A methionine in the tail of the chain stands out in this site, a long, flexible side chain on a surface of short helices and loops. The target is the bacterial small ribosomal subunit protein bS18, and the binder is a nanobody of 115 residues.

Target sequence: MIRRRGRRKVCPFLADKDLAAQLDYKNPELLLRFITDRGRIVPRRISGVSAKYQRKLAVEIKRARAVALLPYASMGI

Starting nanobody: QLQLVESGGGLVQAGGSMRLSCAASRNIANLYVGWHRQAPGKQRELVAMIYRDVTDYADSVKGRFTISRDNTKNTVYLQMNSLKVEDTAVYYCLAVNMSEGKLYWGQGTQVTVSS

The predicted pose of the binder on its target:
């Protein structure tokens, strides 16, 4: 019971295969939906993202930062 | 919605200078703004970025290029000195609004450096 805090969350990427196909560093607007205004990745408890797609998000965000499509969290913001 | 329009590109001799402008349709003072470029057959790459008082540059342009901002004109500039043939590319302006979760590109301006 404690492990279920109400309704089951559904991962948006498992629920929408077209959205999952867009999960790529070259689509930074999708990535920005899962990044806070301080540049940190939104926790899975809030987003409902599966463990698999949370790892994919982290990889693609890192790639987007490496090509400067997104700022690093620590750049004085 | 934010529109970005690049200008100032063209043909220049190696060793020459050129200034690119990125005019924004709204205030950009609190946005990450940067210049990227894409040479034929290559992937788009960072050139320079500015956020408030922080700037950063690709290693290939350090000491030659300077990014700056005029908030009264909502415009970001890229001063390019000591140009090389390798700098030939389409230059794109990028702005990122972290609060809105939006990223905006301009349509690009061509820079061609001849030997």
């Amino acid at each position: 019971m404690i492990r279920r805090r109400g309704r089951r969350k559904v991962c948006p990427f498992l629920a929408d295969k077209d959205l999952a196909a867009q999960l790529d560093y070259k689509n930074p607007e999708l990535l920005l939906r899962f990044i806070t205004d301080r540049g940190r990745i939104v926790p899975r408890r809030i987003s409902g993202v599966s463990a698999k797609y949370q790892r994919k998000l982290a990889v693609e965000i890192k790639r987007a930062r490496a090509v400067a499509l997104l700022p690093y969290a620590s750049m004085g913001i | 919605q934010l529109q970005l329009v690049e200008s100032g590109g063209g043909l220049v001799q190696a060793g020459g200078s050129m200034r690119l402008s990125c005019a924004a349709s709204r205030n950009i003072a609190n946005l990450y703004v940067g210049w990227h470029r894409q040479a034929p057959g290559k992937q788009r790459e960072l050139v320079a970025m500015i956020y408030r008082d922080v700037t950063d540059y690709a290693d290939s342009v350090k000491g030659r290029f300077t990014i700056s901002r005029d908030n009264t004109k909502n415009t970001v500039y890229l001063q390019m000195n000591s140009l090389k043939v390798e700098d030939t590319a389409v230059y794109y302006c990028l702005a990122v609004n972290m609060s809105e979760g939006k990223l905006y590109w301009g349509q690009g301006t061509q820079v061609t450096v001849s030997s």

The nanobody is numbered sequentially, not by an antibody scheme, and its three binding loops are CDR1, CDR2 and CDR3. Every structure and every effect on binding here is computed from a model of the interface, not measured.

## Mutant 1: position 103

Is leucine 103 to valine a neutral change as far as binding goes? No, it is predicted to be beneficial, and this mutant becomes the running best. The starting design has no reliable placement on the target. Now Val103, in CDR3, rests against target Pro28 and Glu29, with a backbone hydrogen bond to the latter. A shorter side chain may let the loop approach this helix.

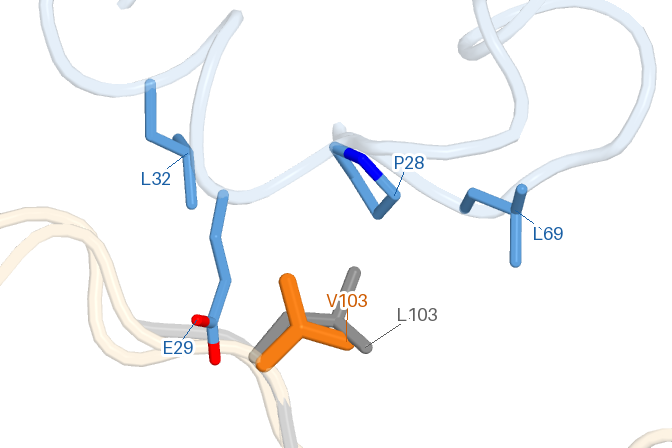
Leucine 103 to valine, with the old side chain gray, the new one orange, and target Pro28, Glu29, Leu32 and Leu69 blue. Throughout, dashed lines are the polar contacts of just the one model drawn; a bond that most other predictions lack is treated as absent in the text.

## Mutant 2: position 103

Briefly, what does valine 103 to phenylalanine do to binding? It greatly impairs it, by prediction. Valine's fit against target Pro28 and Glu29 gives way to an uncertain complex, perhaps because the ring is too bulky.

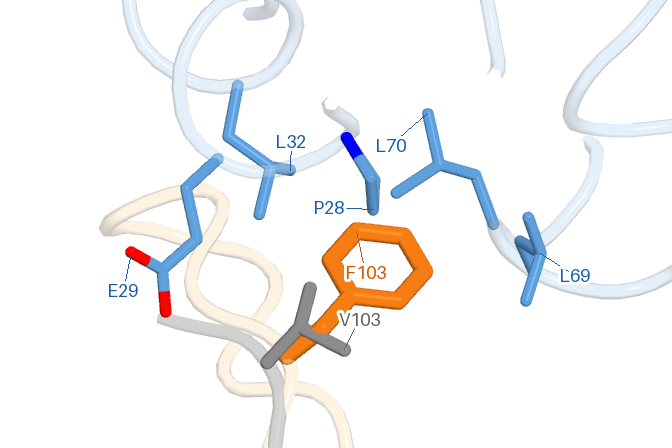
Valine 103 to phenylalanine, overlaid on the earlier pose near target Pro28 and Glu29.

## Mutant 3: position 32

Might tyrosine 32 to arginine make this a weaker binder? Yes, a far weaker one in the model. The binder's Tyr32, in CDR1, hydrogen bonds to the backbone of target Ala68 and lies against Leu70 and Pro71. Arginine yields no dependable pose, and a flexible, charged chain probably suits this nonpolar patch poorly.

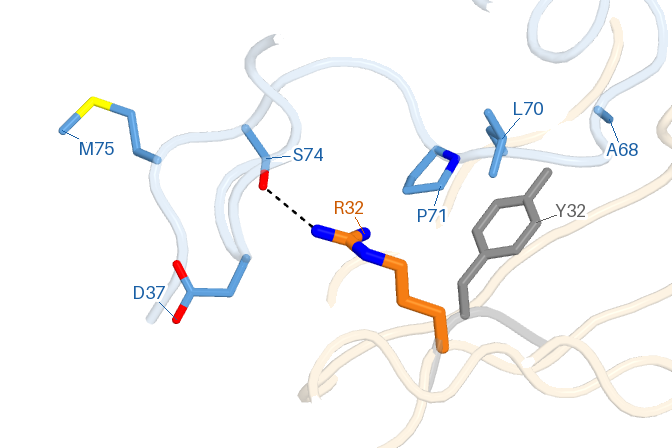
Tyrosine 32 to arginine, near target Ala68, Leu70 and Pro71.

## Mutant 4: position 101

Following glycine 101 to threonine, how does the binder compare with the running best? It is predicted to bind much worse. Gly101, in CDR3, only grazes target Glu29 and Leu32, and the mutant cannot be placed reliably. Contacts explain little here, though threonine's branching close to the backbone may strain the loop.

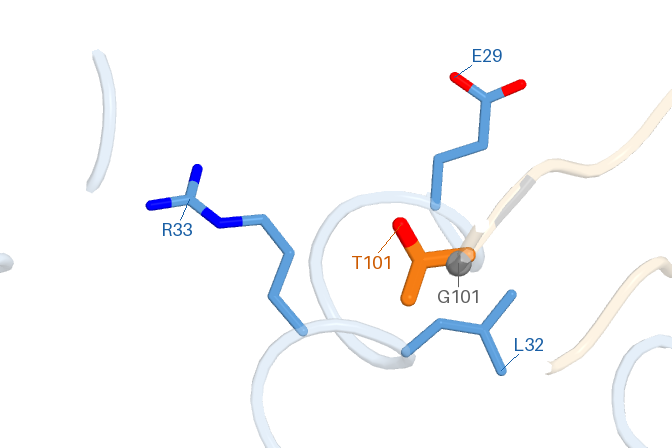
Glycine 101 to threonine, beside target Glu29, Leu32 and Arg33.

## Mutant 5: position 32

Which way does affinity move with tyrosine 32 to tryptophan? Predicted affinity moves downward. Tyrosine's bond to target Ala68 and its packing against Leu70 and Pro71 give way to an unsettled pose. Tryptophan is larger and lacks the hydroxyl, so being aromatic seems insufficient.

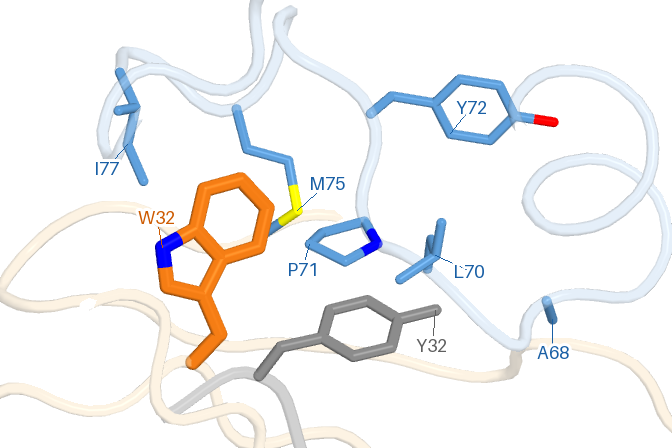
Tyrosine 32 to tryptophan, with target Ala68, Leu70 and Pro71.

## Mutant 6: position 52

Is arginine 52 to aspartate neutral for binding? No, it is computed to be highly detrimental. Arg52, in CDR2, hydrogen bonds to the backbone of target Gly76, whereas the mutant finds no clear position. Aspartate is short, negative and unable to donate a hydrogen bond, any of which could matter.

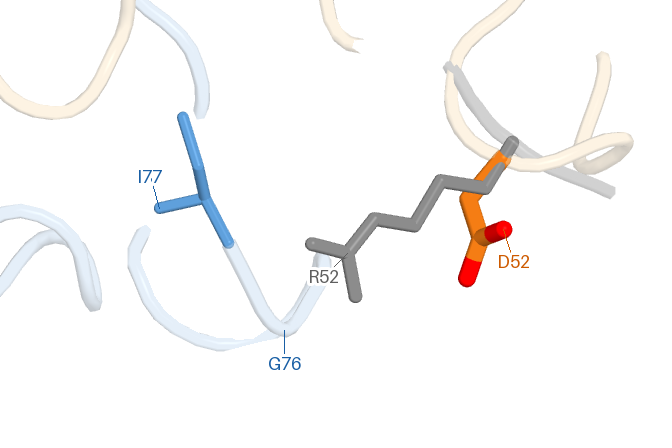
Arginine 52 to aspartate, overlaid on the earlier pose near target Gly76 and Ile77.

## Mutant 7: position 97

In short, how does asparagine 97 to serine affect binding? It greatly improves predicted binding, and the change is carried forward. Asn97, in CDR3, has no lasting contact with the target, and serine merely brushes target Leu32. Elsewhere, binder Tyr51 gains contact with target Gly76, while binder Met49 leaves target Met75. These shifts hardly explain the gain, so the smaller residue may act through the loop's shape.

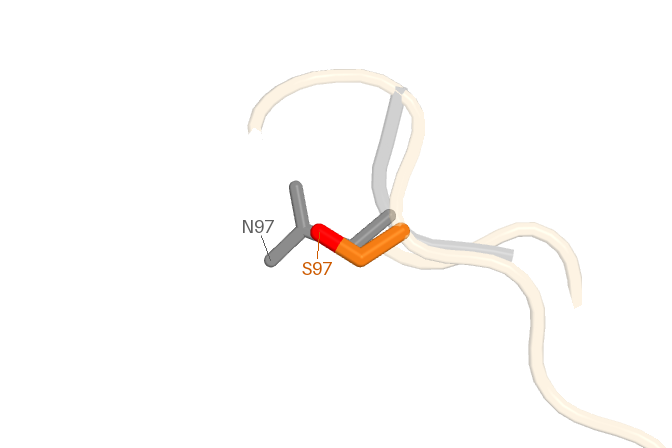
Asparagine 97 to serine, with no target residue near enough to be drawn.

## Mutant 8: position 103

Would valine 103 to isoleucine weaken the binder? Yes, it is expected to be weaker. Both residues lie against target Pro28 and Glu29 and make the backbone hydrogen bond, so the contacts do not distinguish them. The extra carbon may crowd a tight space.

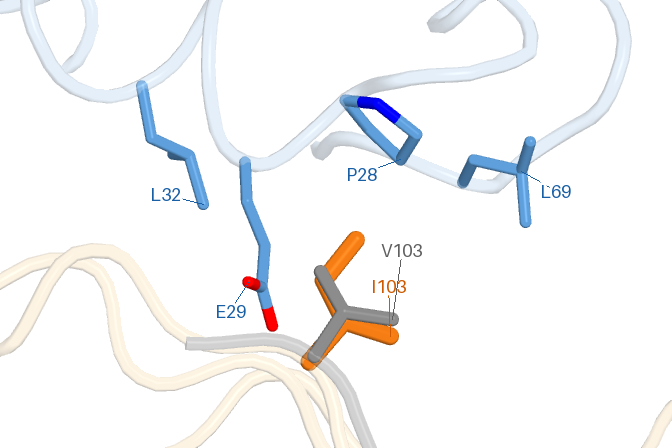
Valine 103 to isoleucine, beside target Pro28 and Glu29.

## Mutant 9: position 96

After valine 96 to aspartate, how does the binder stand against the running best? Its modelled binding is far worse. Val96, in CDR3, lightly touches target Leu32, Leu69 and Leu70, and with aspartate the placement becomes uncertain. Burying a charge among leucines is probably costly.

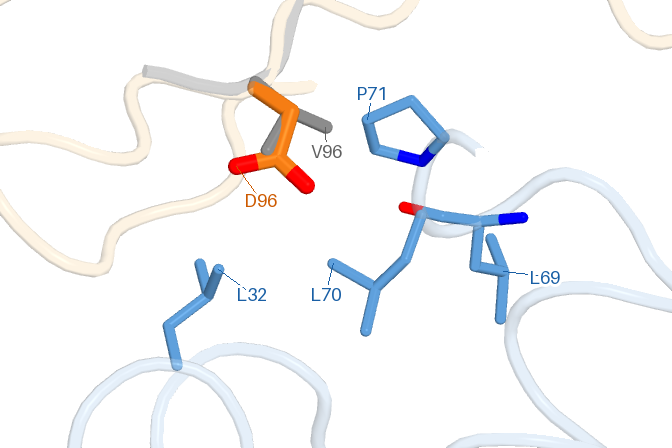
Valine 96 to aspartate, overlaid on the earlier pose near target Leu32, Leu69 and Leu70.

## Mutant 10: position 54

Where does affinity go with valine 54 to leucine? Sharply downward, by prediction. Val54, in CDR2, sits against target Met75, but the leucine mutant has no trustworthy pose. Both side chains are nonpolar, which points to length or branching as the cause.

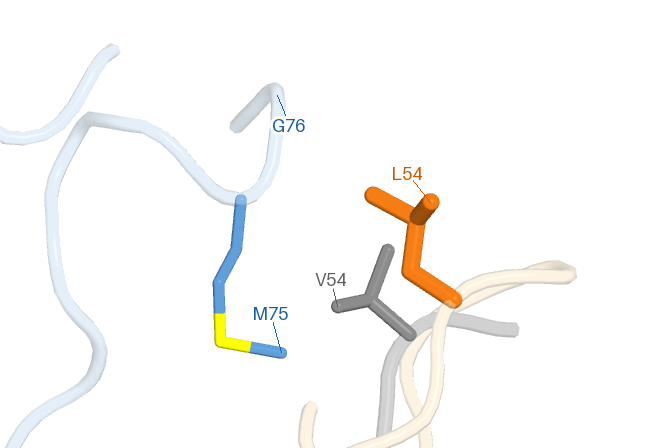
Valine 54 to leucine, near target Met75 and Gly76.

## Mutant 11: position 102

Is lysine 102 to serine a neutral change? No, it is predicted to be very harmful. Lys102, in CDR3, only skims target Glu29 and Leu32, yet serine leaves the complex poorly defined. Such light contact does not account for the loss, though attraction between lysine and the glutamate might contribute.

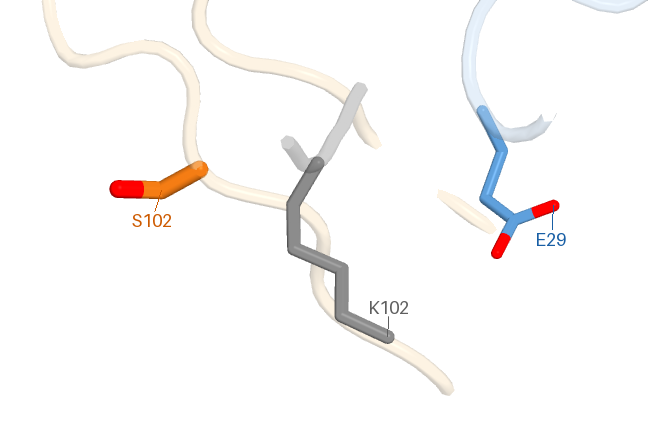
Lysine 102 to serine, near target Glu29.

## Mutant 12: position 98

Briefly, what does methionine 98 to tryptophan mean for binding? It severely impairs computed binding. Met98, in CDR3, nestles against target Leu32 and Pro71, while the mutant has no settled placement. A rigid double ring probably cannot fit where methionine bends into place.

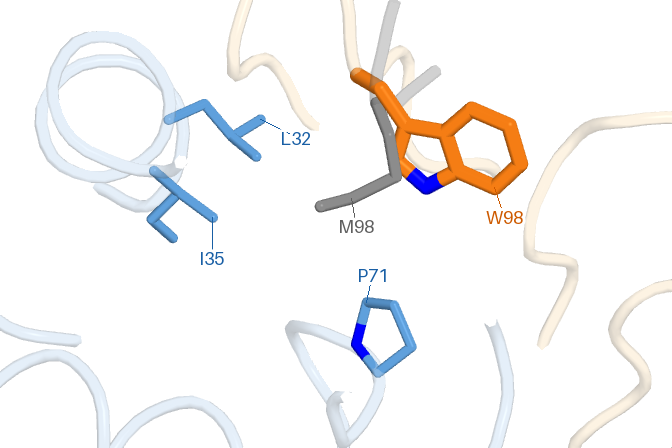
Methionine 98 to tryptophan, overlaid on the earlier pose near target Leu32, Ile35 and Pro71.

## Mutant 13: position 32

Does tyrosine 32 to phenylalanine make a weaker binder? Yes, it is predicted to be much weaker. The ring still meets target Ala68, Leu70, Pro71 and Met75, and binder Met49 regains contact with that methionine, but the hydrogen bond to the Ala68 backbone disappears. Since only the hydroxyl is removed, that bond appears to be central to tyrosine's value.

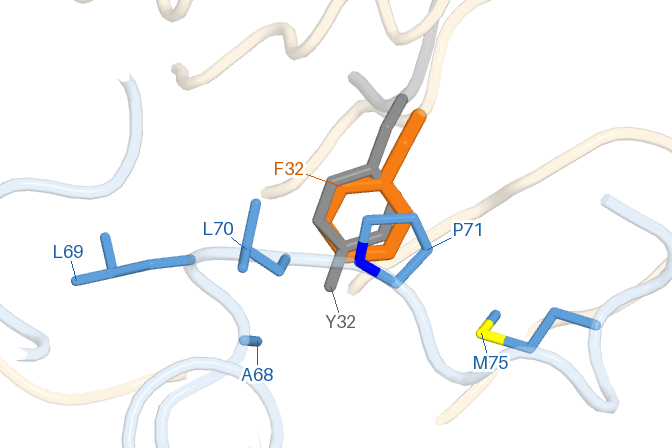
Tyrosine 32 to phenylalanine, with target Ala68, Leu70, Pro71 and Met75.

## Mutant 14: position 96

Following valine 96 to threonine, how does binding compare with the running best? It is much worse in the model. Threonine trades valine's light contact with the target leucines for a hydrogen bond to the Leu69 backbone, and binder Met49 replaces binder Tyr32 against target Met75. As with aspartate, polarity seems unwelcome here: a new hydrogen bond need not repay the cost of shedding water.

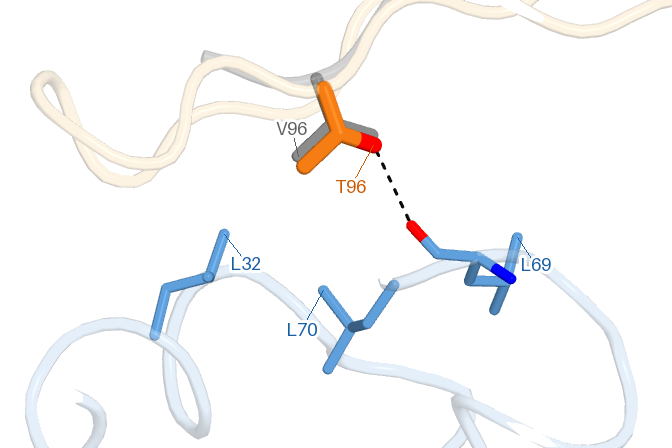
Valine 96 to threonine, near target Leu32, Leu69 and Leu70.

## Mutant 15: position 101

Which direction does affinity take with glycine 101 to lysine? Upward, by prediction, making this mutant the running best. Where glycine scarcely reaches the target, lysine lies along target Leu32, hydrogen bonds to the Ile35 backbone and forms a salt bridge with Asp37. At target Gly76, binder Val54 gains contact, while binder Tyr51 loses its packing and Arg52 its hydrogen bond. Lysine's nonpolar stem and charged tip apparently outweigh those losses.

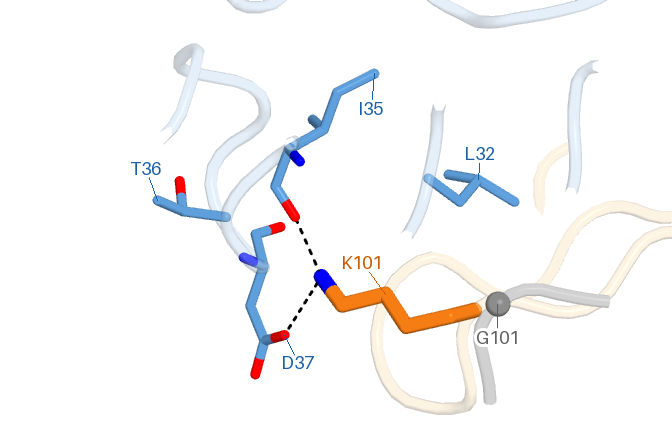
Glycine 101 to lysine, with target Leu32, Ile35 and Asp37.

## Mutant 16: position 101

Is lysine 101 to phenylalanine neutral as far as binding goes? No, it is expected to be strongly detrimental. The ring meets target Leu32 and Arg33 but forfeits the bonds to Ile35 and Asp37. Binder Tyr32 gains contact with target Leu69 as binder Leu94 loses it, and binder Val54 leaves target Gly76. Packing alone seems a poor substitute for the charged tip.

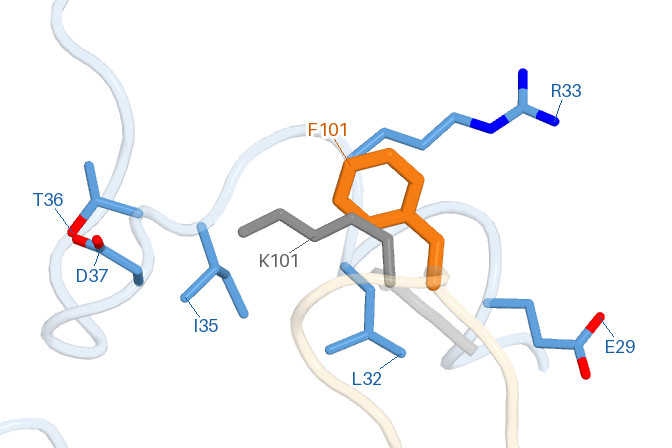
Lysine 101 to phenylalanine, near target Leu32, Arg33, Ile35 and Asp37.

## Mutant 17: position 103

In brief, what does valine 103 to isoleucine do with binder Lys101 in place? It greatly impairs predicted binding. Isoleucine keeps valine's contacts with target Pro28 and Glu29 and adds Leu32, but binder Val54 parts from target Gly76 and binder Leu94 from target Leu69. The extra bulk may nudge the nanobody out of position elsewhere.

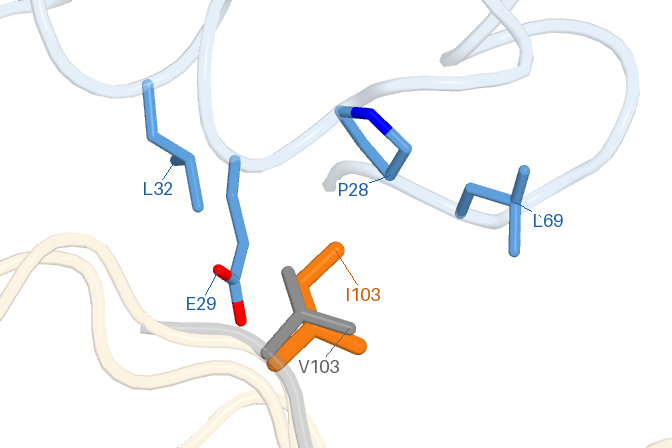
Valine 103 to isoleucine, with target Pro28, Glu29, Leu32 and Leu69.

## The overall best

The best design is mutant 15, which combines leucine 103 to valine, asparagine 97 to serine and glycine 101 to lysine. It is predicted to bind far better than the start, with a confidently modelled interface.

Final nanobody: QLQLVESGGGLVQAGGSMRLSCAASRNIANLYVGWHRQAPGKQRELVAMIYRDVTDYADSVKGRFTISRDNTKNTVYLQMNSLKVEDTAVYYCLAVSMSEKKVYWGQGTQVTVSS

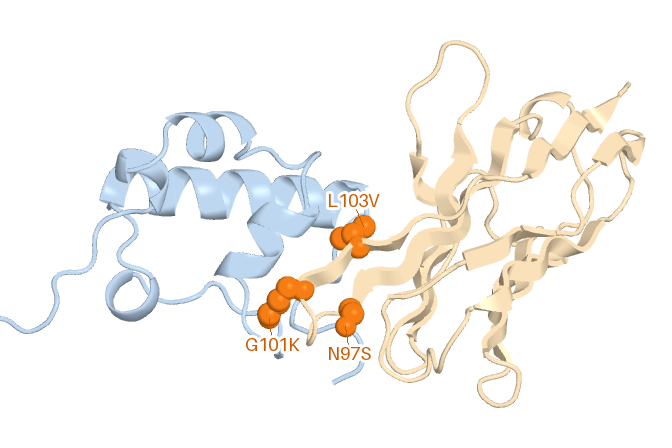
The final complex, with the target pale blue, the binder pale orange and the side chains that differ from the start as orange spheres.

The predictions favor a binder that covers the target's nonpolar surface closely and hydrogen bonds to its backbone. Binder position 32 calls for tyrosine, with its ring against target Leu70 and Pro71 and its hydroxyl at Ala68. Binder His36 also bonds to that alanine, and binder Leu46, Leu94 and Trp105 help cover target Ala68 and Leu69, although these four positions are untested. In CDR2, Tyr51, Arg52 and Val54 hold the target's tail at Met75 and Gly76, with arginine favored over aspartate and valine over leucine.

In CDR3, the predictions favor nonpolar valine at 96, small serine at 97, flexible methionine at 98, a lysine at 101 that reaches target Asp37, another lysine at 102, and compact valine at 103 against target Pro28 and Glu29. They argue against added bulk at binder positions 54, 98 and 103, polar groups at 96, and giving up either lysine or the hydroxyl of Tyr32.